# Mutating an antibody against citrate lyase acyl carrier protein

The target was the citrate lyase acyl carrier protein of Haemophilus influenzae, a small subunit of the enzyme that cleaves citrate.

Target sequence: MKITKVAVAGTLESSDVQVRVQPFDSLDIEINSSVAKQFGEQIEATVREVLAKLGITAAQVIVEDKGALDCVLQARVKAAAMRATDEMINWEAVL

The site lay mostly across its beta strands, and the binder was an antibody Fv.

Starting sequences: VH: QVQLQESGPGLVKPSQTLSLTCSFSGFSLSTSAYMTGWIRQPSGKGLEWLAYITKKDKALYNPSLKSRLTISKDTSKNQVSLKITSVTAADTAVYFCARVHMGNSDYWGQGTLVTVSS VL: DIQMTQSTSSLSASVGDRVTITCRASQRIDGLLAWYQQKPGKAVKLLIYYASNLASGVPSRFSGSGSGTDYTLTISSLQQEDFATYFCQQIYTIRPTFGQGTKLEIK

The predicted pose of the binder on its target:
């Protein structure tokens, strides 16, 4: 999957996460979280896993975590990435 | 209390290199996942984005100026710098540094005027 | 590149007025737009992010709306400190671009 435009999913509200995806010449994952010292590696690993399943090798992904559950984080990353592509998506393969 | 302060030469001669520095307080360039960068405004004109730099030192440049621009970061001093080579009168502007959060420039400096004149 | 157009360069109003400033993108930007306030000698201030979200510390008299290509900034009851220049910015592409600004002046 190729990222061709900017997209955002989620909110900055408590228990949510906001994810911005944009075109980039490599993979750049940037995370802000009040719990980053404890969970930053886990948050980044989740983001990398979702991107790998979508076949994304070049994008900037910025994550502002306000205490989201891992399943919410996964959903927001998927939504932002899919909004940021012009490619036809096989939803059954990415669910 | 996030604060940004630009520092620049005031006057630069044509063909020389313009060097700017932005000092940050209230957040850390080494631990925060913000982009930081530079925007300029020629007198009586609109704002023009120049460059961003990420926490991981990846640079983004305005393509119309890319060959003349270099952005860099010194995390030990909490500073971001911009160099513009081969300046002309068209580079006369107020130069702002900014912090970027989720694509939005949420904090700016007051700006520093740079005049290119012989 | 996406061109951002603020068709009004200068706008006169009085304290207490409702003021609307418009911004048009040359293509759809999906609400990825910010509004800024600029006063001479002061740091530029973020007012609205993602078209309609009020930035931290910004008075509730400021609001943003719009979708697609057409966006507006509204000041519901103009205060003395609101006389400034206002810029929109698209953040939909990796090359963010700004509107040329609208100067709000005392009538």
């Amino acid at each position: 999957m190729k990222i061709t435009k900017v997209a955002v999913a989620g909110t900055l509200e408590s228990s949510d996460v906001q994810v911005r995806v944009q075109p980039f010449d490599s993979l750049d994952i940037e995370i802000n979280s009040s719990v980053a010292k404890q969970f930053g590696e886990q948050i980044e690993a989740t983001v990398r896993e979702v991107l790998a399943k979508l076949g994304i090798t070049a994008a900037q992904v910025i994550v502002e975590d306000k205490g989201a559950l891992d399943c919410v984080l996964q959903a927001r990353v998927k939504a932002a990435a899919m909004r940021a592509t012009d490619e036809m998506i096989n939803w059954e393969a990415v669910l | 209390q996030v604060q940004l302060q630009e520092s620049g030469p005031g006057l630069v001669k044509p063909s020389q290199t313009l060097s700017l520095t932005c000092s940050f307080s209230g957040f850390s360039l080494s631990t925060s996942a913000y982009m930081t960068g530079w925007i300029r405004q020629p007198s009586g004109k609109g704002l023009e984005w120049l460059a961003y730099i990420t926490k991981k030192d990846k640079a983004l440049y305005n393509p119309s100026l890319k060959s003349r621009l270099t952005i860099s970061k010194d995390t030990s001093k909490n500073q971001v710098s911009l160099k513009i080579t081969s300046v002309t009168a068209a580079d006369t502007a107020v130069y702002f540094c900014a912090r970027v959060h989720m694509g939005n420039s949420d904090y700016w400096g007051q700006g520093t005027l740079v005049t290119v004149s012989s | 590149d996406i061109q951002m157009t603020q068709s009004t360069s200068s706008l006169s109003a009085s304290v207490g007025d409702r003021v609307t400033i418009t911004c048009r993108a040359s293509q759809r930007i999906d609400g990825l737009l910010a509004w800024y306030q600029q006063k001479p000698g002061k740091a530029v201030k973020l007012l609205i992010y993602y078209a309609s979200n009020l930035a931290s510390g910004v008075p509730s008299r400021f609001s943003g709306s719009g979708s697609g290509t057409d966006y507006t900034l509204t000041i519901s009851s103009l205060q003395q400190e609101d006389f400034a220049t206002y810029f929109c910015q698209q953040i939909y592409t990796i090359r963010p671009t700004f509107g040329q600004g609208t100067k709000l002046e005392i009538k």

Numbering runs sequentially along each chain. The target offered acidic D28, E30 and E64, basic R20, polar Q22, N32 and Q60, and hydrophobic V8, F24 and I62. Initially, heavy-chain CDR-H1 and CDR-H2 lay around target E30, CDR-H3 reached I62 and E64, and the light chain covered V8 and R20.

All structures and binding effects described here were inferred by computation, and none was observed experimentally. A script chose the mutations, and each design was compared with the best so far, called the parent sequence.

1. Heavy-chain T54S with light-chain I94T improved predicted binding. In CDR-H2, threonine had only grazed the target, whereas the smaller serine hydrogen-bonded to target E30. The CDR-L3 residue moved from target P23 to Q22, and heavy-chain K56 gained a salt bridge with target E44. Either mutation could have been responsible, and both entered the parent sequence.

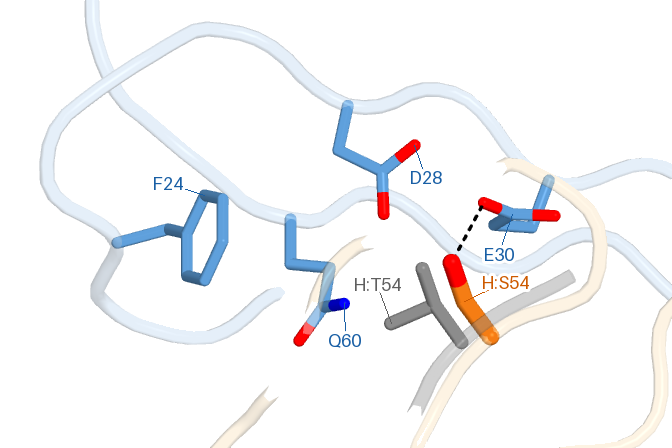
Heavy-chain T54S, with the old side chain gray, the new one orange, and target F24, D28, E30 and Q60 blue. Throughout, dashed lines are the polar contacts of just the one model drawn; a bond that most other predictions lack is treated as absent in the text.

2. Heavy-chain S54Y ranked far worse. Tyrosine hydrogen-bonded to target D28 and Q60 but gave up serine's bond to E30, while heavy-chain K56 lost its backbone bond to target E30 and its salt bridge. The ring probably crowded a closely fitting loop, and serine stayed.

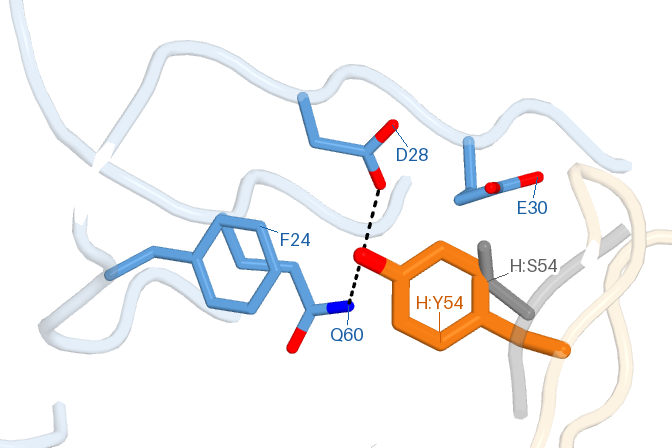
Heavy-chain S54Y beside target F24, D28, E30 and Q60.

3. Heavy-chain K58N with light-chain I91F left predicted binding essentially unchanged. The CDR-H2 asparagine still lay against target F24 and D28 and added a hydrogen bond to D28. Light-chain position 91 held target R20 through its backbone, as before. Neither mutation was kept.

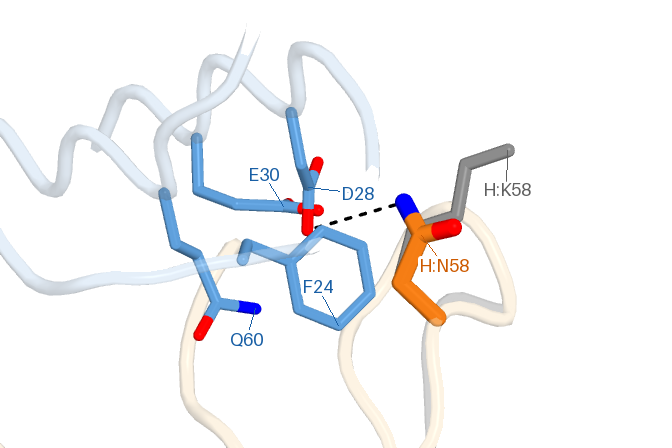
Heavy-chain K58N near target F24, D28, E30 and Q60.

4. Heavy-chain K55R/G103E with light-chain I91Y was predicted to be very harmful and was dropped. No reliable pose emerged, so the new contacts are unknown. Heavy-chain G103 in CDR-H3 and light-chain I91 had both sat by target R20, and enlarging them together may have overfilled that space.

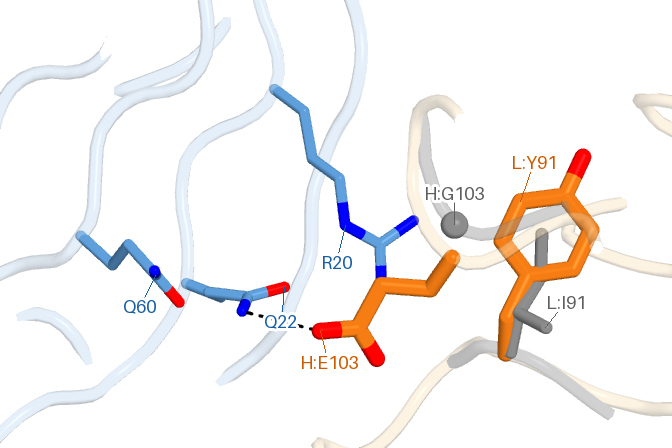
Heavy-chain G103E and light-chain I91Y with target R20, Q22 and Q60.

5. Heavy-chain K55G with light-chain I91F ranked about level with the parent sequence, which stood. The CDR-H2 lysine had hardly reached target E30, whereas glycine bonded to it through the backbone, perhaps helped by its flexibility. The light-chain bond to target R20 persisted, but heavy-chain M102 lost contact with target E64.

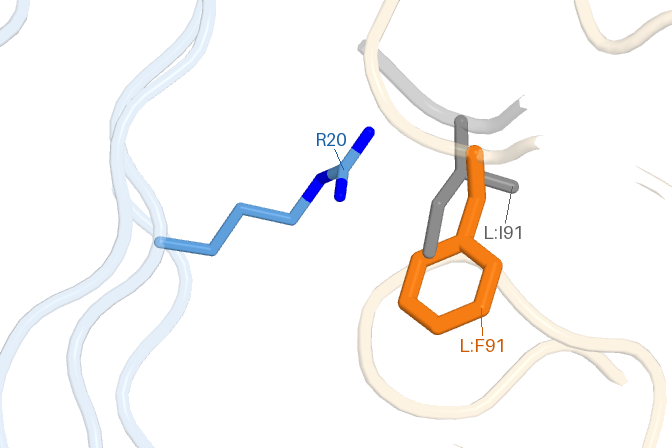
Light-chain I91F beside target R20.

6. Light-chain I91F alone sharply reduced predicted binding and was discarded. Its backbone bond to target R20 survived, and contacts elsewhere shifted without clearly explaining the drop. Since designs 3 and 5 tolerated this phenylalanine, their heavy-chain mutations may have offset its cost.

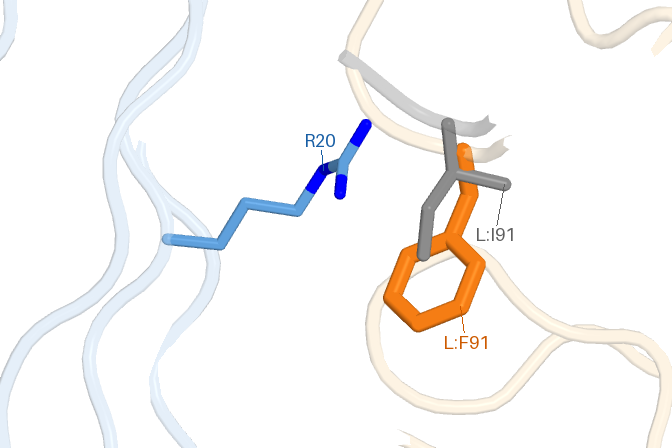
Target R20 with the light-chain I91F mutation.

7. Heavy-chain Y34Q/S54K/K56N ranked far worse and was set aside. The complex could not be modelled with confidence. The mutations removed the serine that bonded to target E30 and the lysine that paired with target E44, along with a CDR-H1 tyrosine near target N32. Disruption of CDR-H2 is plausible, but no single mutation can be blamed.

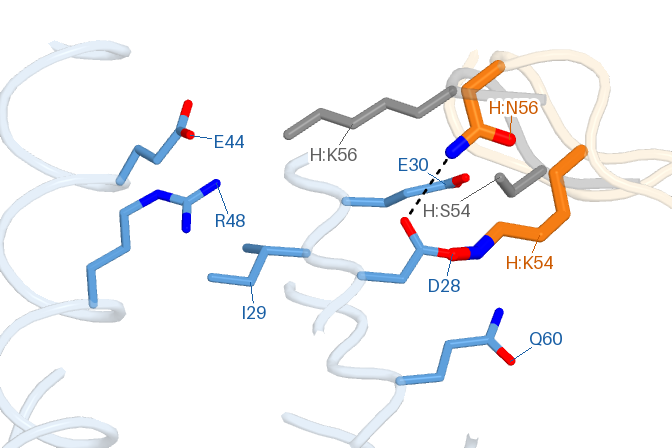
Heavy-chain S54K/K56N among target D28, I29, E30, E44, R48 and Q60.

8. Heavy-chain M35I with light-chain I91H was predicted to be harmless. The CDR-H1 residue exchanged contact with target Q60 for I62, a natural partner for isoleucine. Histidine kept the backbone bond to target R20 and added packing and another hydrogen bond there. These extra contacts brought no net gain, so neither mutation advanced.

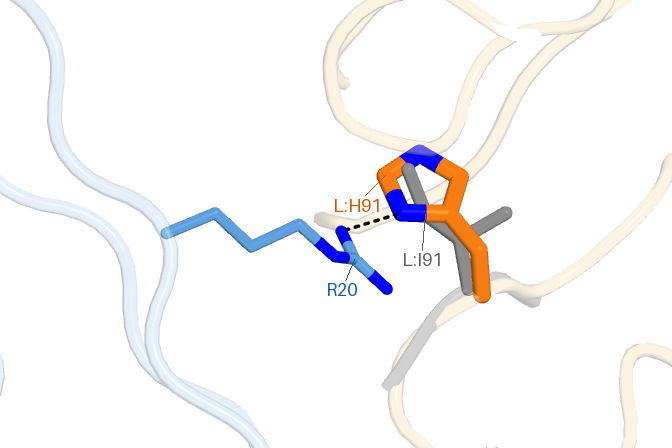
Light-chain I91H next to target R20.

9. With heavy-chain M35F, predicted binding was about the same. Methionine had touched target Q60, and the broader ring spanned both Q60 and I62. Heavy-chain K56, however, lost its backbone bond to target E30, possibly cancelling the benefit. The parent sequence was retained.

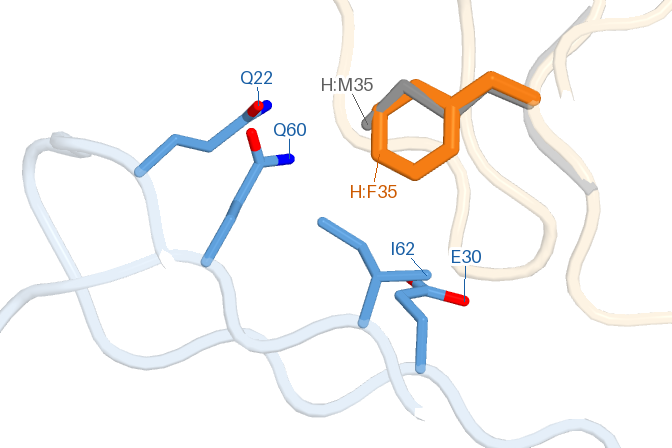
Heavy-chain M35F facing target Q22, E30, Q60 and I62.

10. Heavy-chain K58N/M102H/G103E greatly reduced predicted binding, gave no dependable pose and was rejected. The CDR-H3 methionine had nestled among target Q18, V19, R20, I62 and E64, a fit that rigid, polar histidine might not reproduce. Heavy-chain G103E also appeared in design 4, making it a suspect, though it was never tested alone.

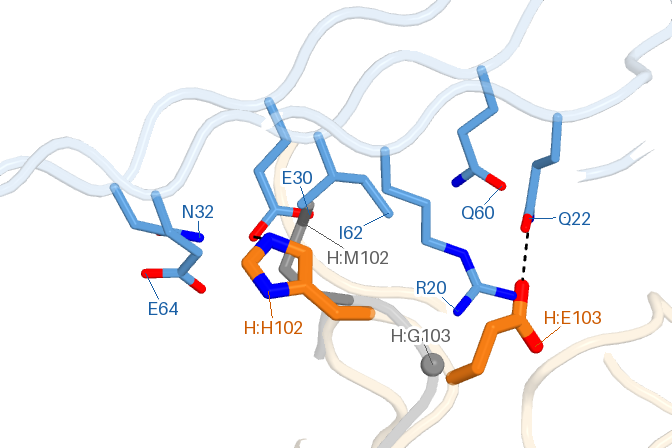
Heavy-chain M102H/G103E near target R20, I62 and E64, with the old binder laid onto the new pose.

11. Heavy-chain K55R made no real difference to the ranking and was not adopted. Arginine formed a salt bridge with target E30, which lysine had only brushed. Pairing charges means displacing water from both, which may explain why the bridge earned nothing.

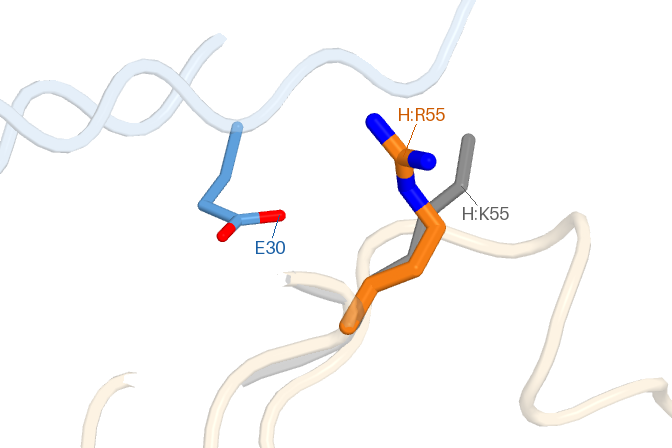
Heavy-chain K55R beside target E30.

12. Heavy-chain S54R with light-chain T94Y ranked far worse and went no further. Small residues touching target E30 and Q22, respectively, became bulky ones, and no trustworthy pose was found. Crowding would fit designs 2 and 7, which also enlarged heavy-chain position 54, but the light-chain tyrosine may have contributed.

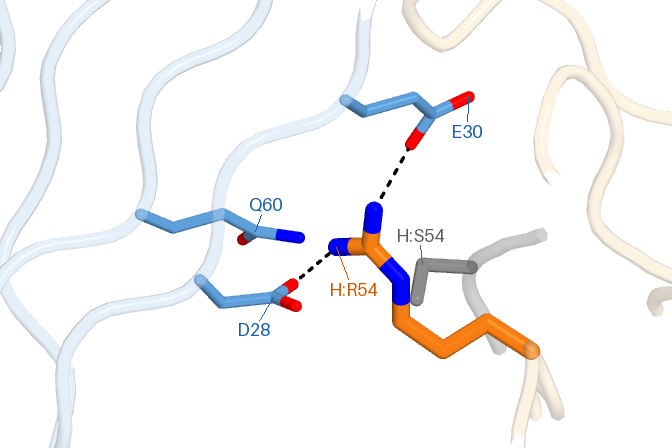
Heavy-chain S54R near target D28, E30 and Q60.

13. Heavy-chain Y34R left predicted binding roughly unchanged. Tyrosine had skimmed target N32, while arginine made a salt bridge with target E64. It also approached target K66, whose positive charge may have countered that attraction. Tyrosine remained in the parent sequence.

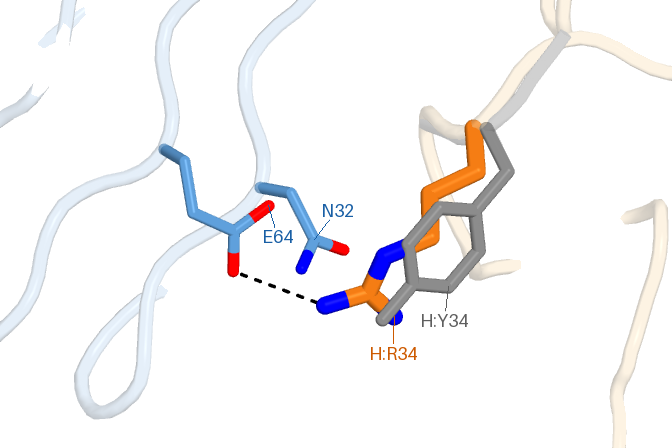
Heavy-chain Y34R with target N32 and E64.

14. Heavy-chain M35F/K55G/K58N ranked better and became the parent sequence. Phenylalanine extended the packing from target Q60 to E30 and I62, glycine made a backbone bond to E30, and asparagine added a hydrogen bond to D28. Heavy-chain S54 also bonded to target D28, and nothing was lost elsewhere. Each mutation had appeared in a design that ranked level, so small benefits may have added up, or emerged in the absence of light-chain I91F.

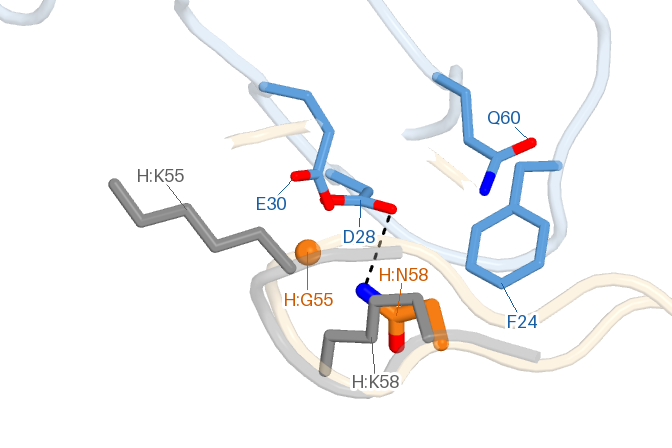
Heavy-chain K55G/K58N alongside target F24, D28, E30 and Q60.

15. Heavy-chain F35Q with light-chain I91L/P96Y was predicted to be neutral and was not carried forward. Glutamine traded the ring's packing for a hydrogen bond to target E30, and leucine preserved the backbone bond to target R20. Tyrosine bonded to target Q22 where proline had made no lasting contact, perhaps compensating for the lost packing.

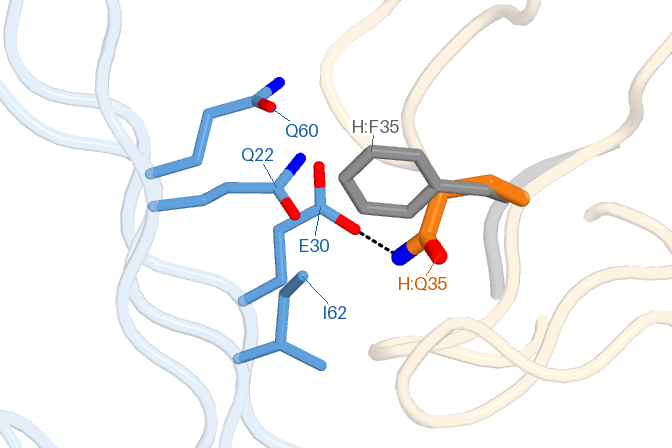
Heavy-chain F35Q facing target Q22, E30, Q60 and I62.

16. Heavy-chain L60Q slightly reduced predicted binding, so leucine stayed. The CDR-H2 glutamine still touched target F24 and added a hydrogen bond to target Q60, but both antibody chains lost contacts with target L12. A hydrophobic side chain probably suits the ring of target F24 better.

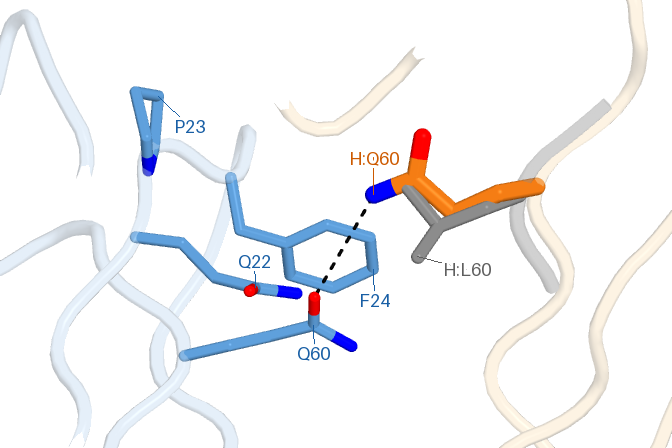
Heavy-chain L60Q near target Q22, P23, F24 and Q60.

17. Heavy-chain S32G was predicted to be slightly helpful and joined the parent sequence. Both residues made only glancing contact around target N32. Heavy-chain M102 gained packing against target V63, while heavy-chain A33 lost its backbone bond to target N32. The contacts do not explain the gain, though glycine may have let CDR-H1 relax.

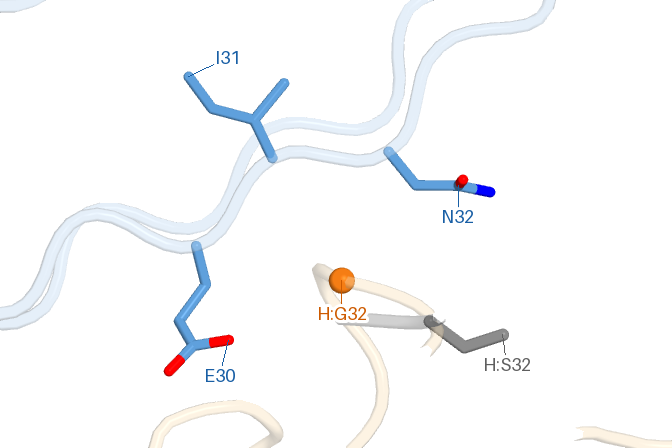
Heavy-chain S32G beside target E30, I31 and N32.

18. Heavy-chain F35P ranked worse and was dropped. Proline kept contact with target I62 but not Q60, and light-chain contacts with target V8 and Q22 disappeared. Despite new hydrogen bonds elsewhere, its short ring and constrained backbone may have seated the antibody less well.

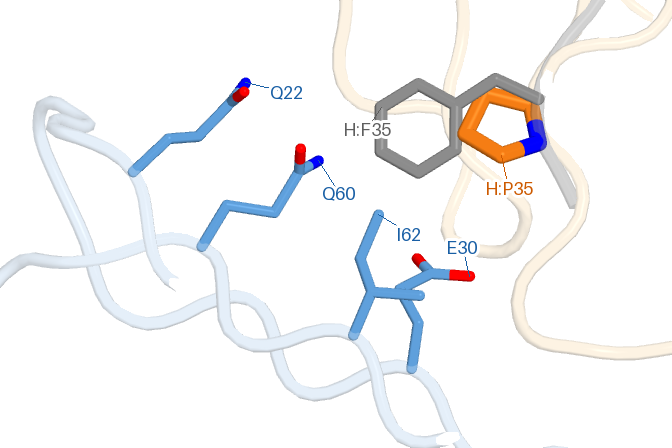
Heavy-chain F35P with target Q22, E30, Q60 and I62.

19. Heavy-chain F35H/N58I reduced predicted binding and was not kept. Histidine replaced packing on target Q60 and I62 with a hydrogen bond to E30, while isoleucine touched target F24 and D28 without asparagine's hydrogen bond. Heavy-chain G55 and K56 also lost their backbone bonds to target E30, suggesting a loosened CDR-H2, although either mutation could have caused it.

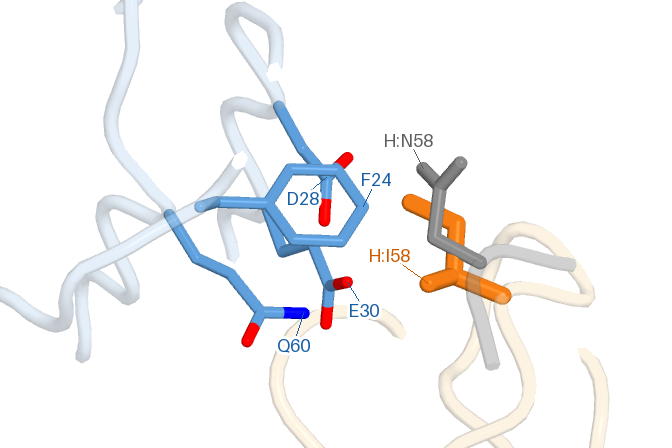
Heavy-chain N58I near target F24, D28, E30 and Q60.

The best overall was design 17, carrying heavy-chain S32G/M35F/T54S/K55G/K58N and light-chain I94T. It ranked far better than the start, and its interface was predicted with confidence.

Final sequences: VH: QVQLQESGPGLVKPSQTLSLTCSFSGFSLSTGAYFTGWIRQPSGKGLEWLAYISGKDNALYNPSLKSRLTISKDTSKNQVSLKITSVTAADTAVYFCARVHMGNSDYWGQGTLVTVSS VL: DIQMTQSTSSLSASVGDRVTITCRASQRIDGLLAWYQQKPGKAVKLLIYYASNLASGVPSRFSGSGSGTDYTLTISSLQQEDFATYFCQQIYTTRPTFGQGTKLEIK

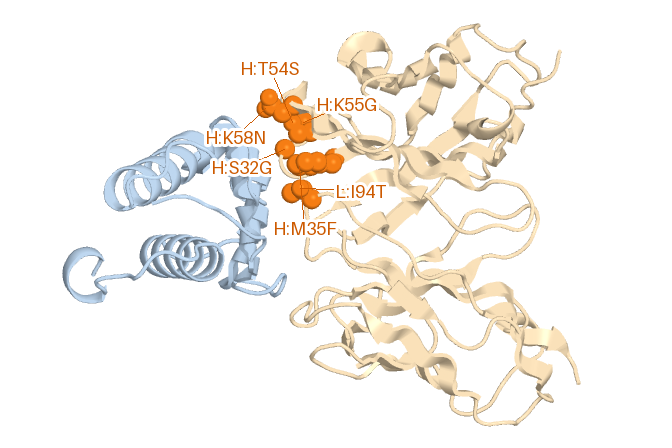
The final complex, with the target pale blue, the binder pale orange and side chains that differ from the start as orange spheres.

Against this target, the predictions favored a compact CDR-H2 that hydrogen-bonded along the strand from target D28 to E30. Heavy-chain S54 and N58 supplied small polar side chains, while G55 and K56 bonded through their backbones. Hydrophobic packing surrounded these bonds, with heavy-chain L60 on target F24, heavy-chain F35 across target Q60 and I62, and flexible heavy-chain M102 against target Q18 and I62 through E64. Heavy-chain H101 added a hydrogen bond to target E64. Light-chain L32 and Y50 covered target V8, the backbone of light-chain I91 held target R20, and small light-chain T94 met target Q22.

The predictions argued against bulk at heavy-chain position 54, proline at heavy-chain position 35, light-chain I91F on its own and, mildly, glutamine at heavy-chain position 60. Heavy-chain G103E was suspect too, though only from combinations. New salt bridges alone brought no predicted gain, so the favored approach to this acidic patch was a close fit with small, hydrogen-bonding residues.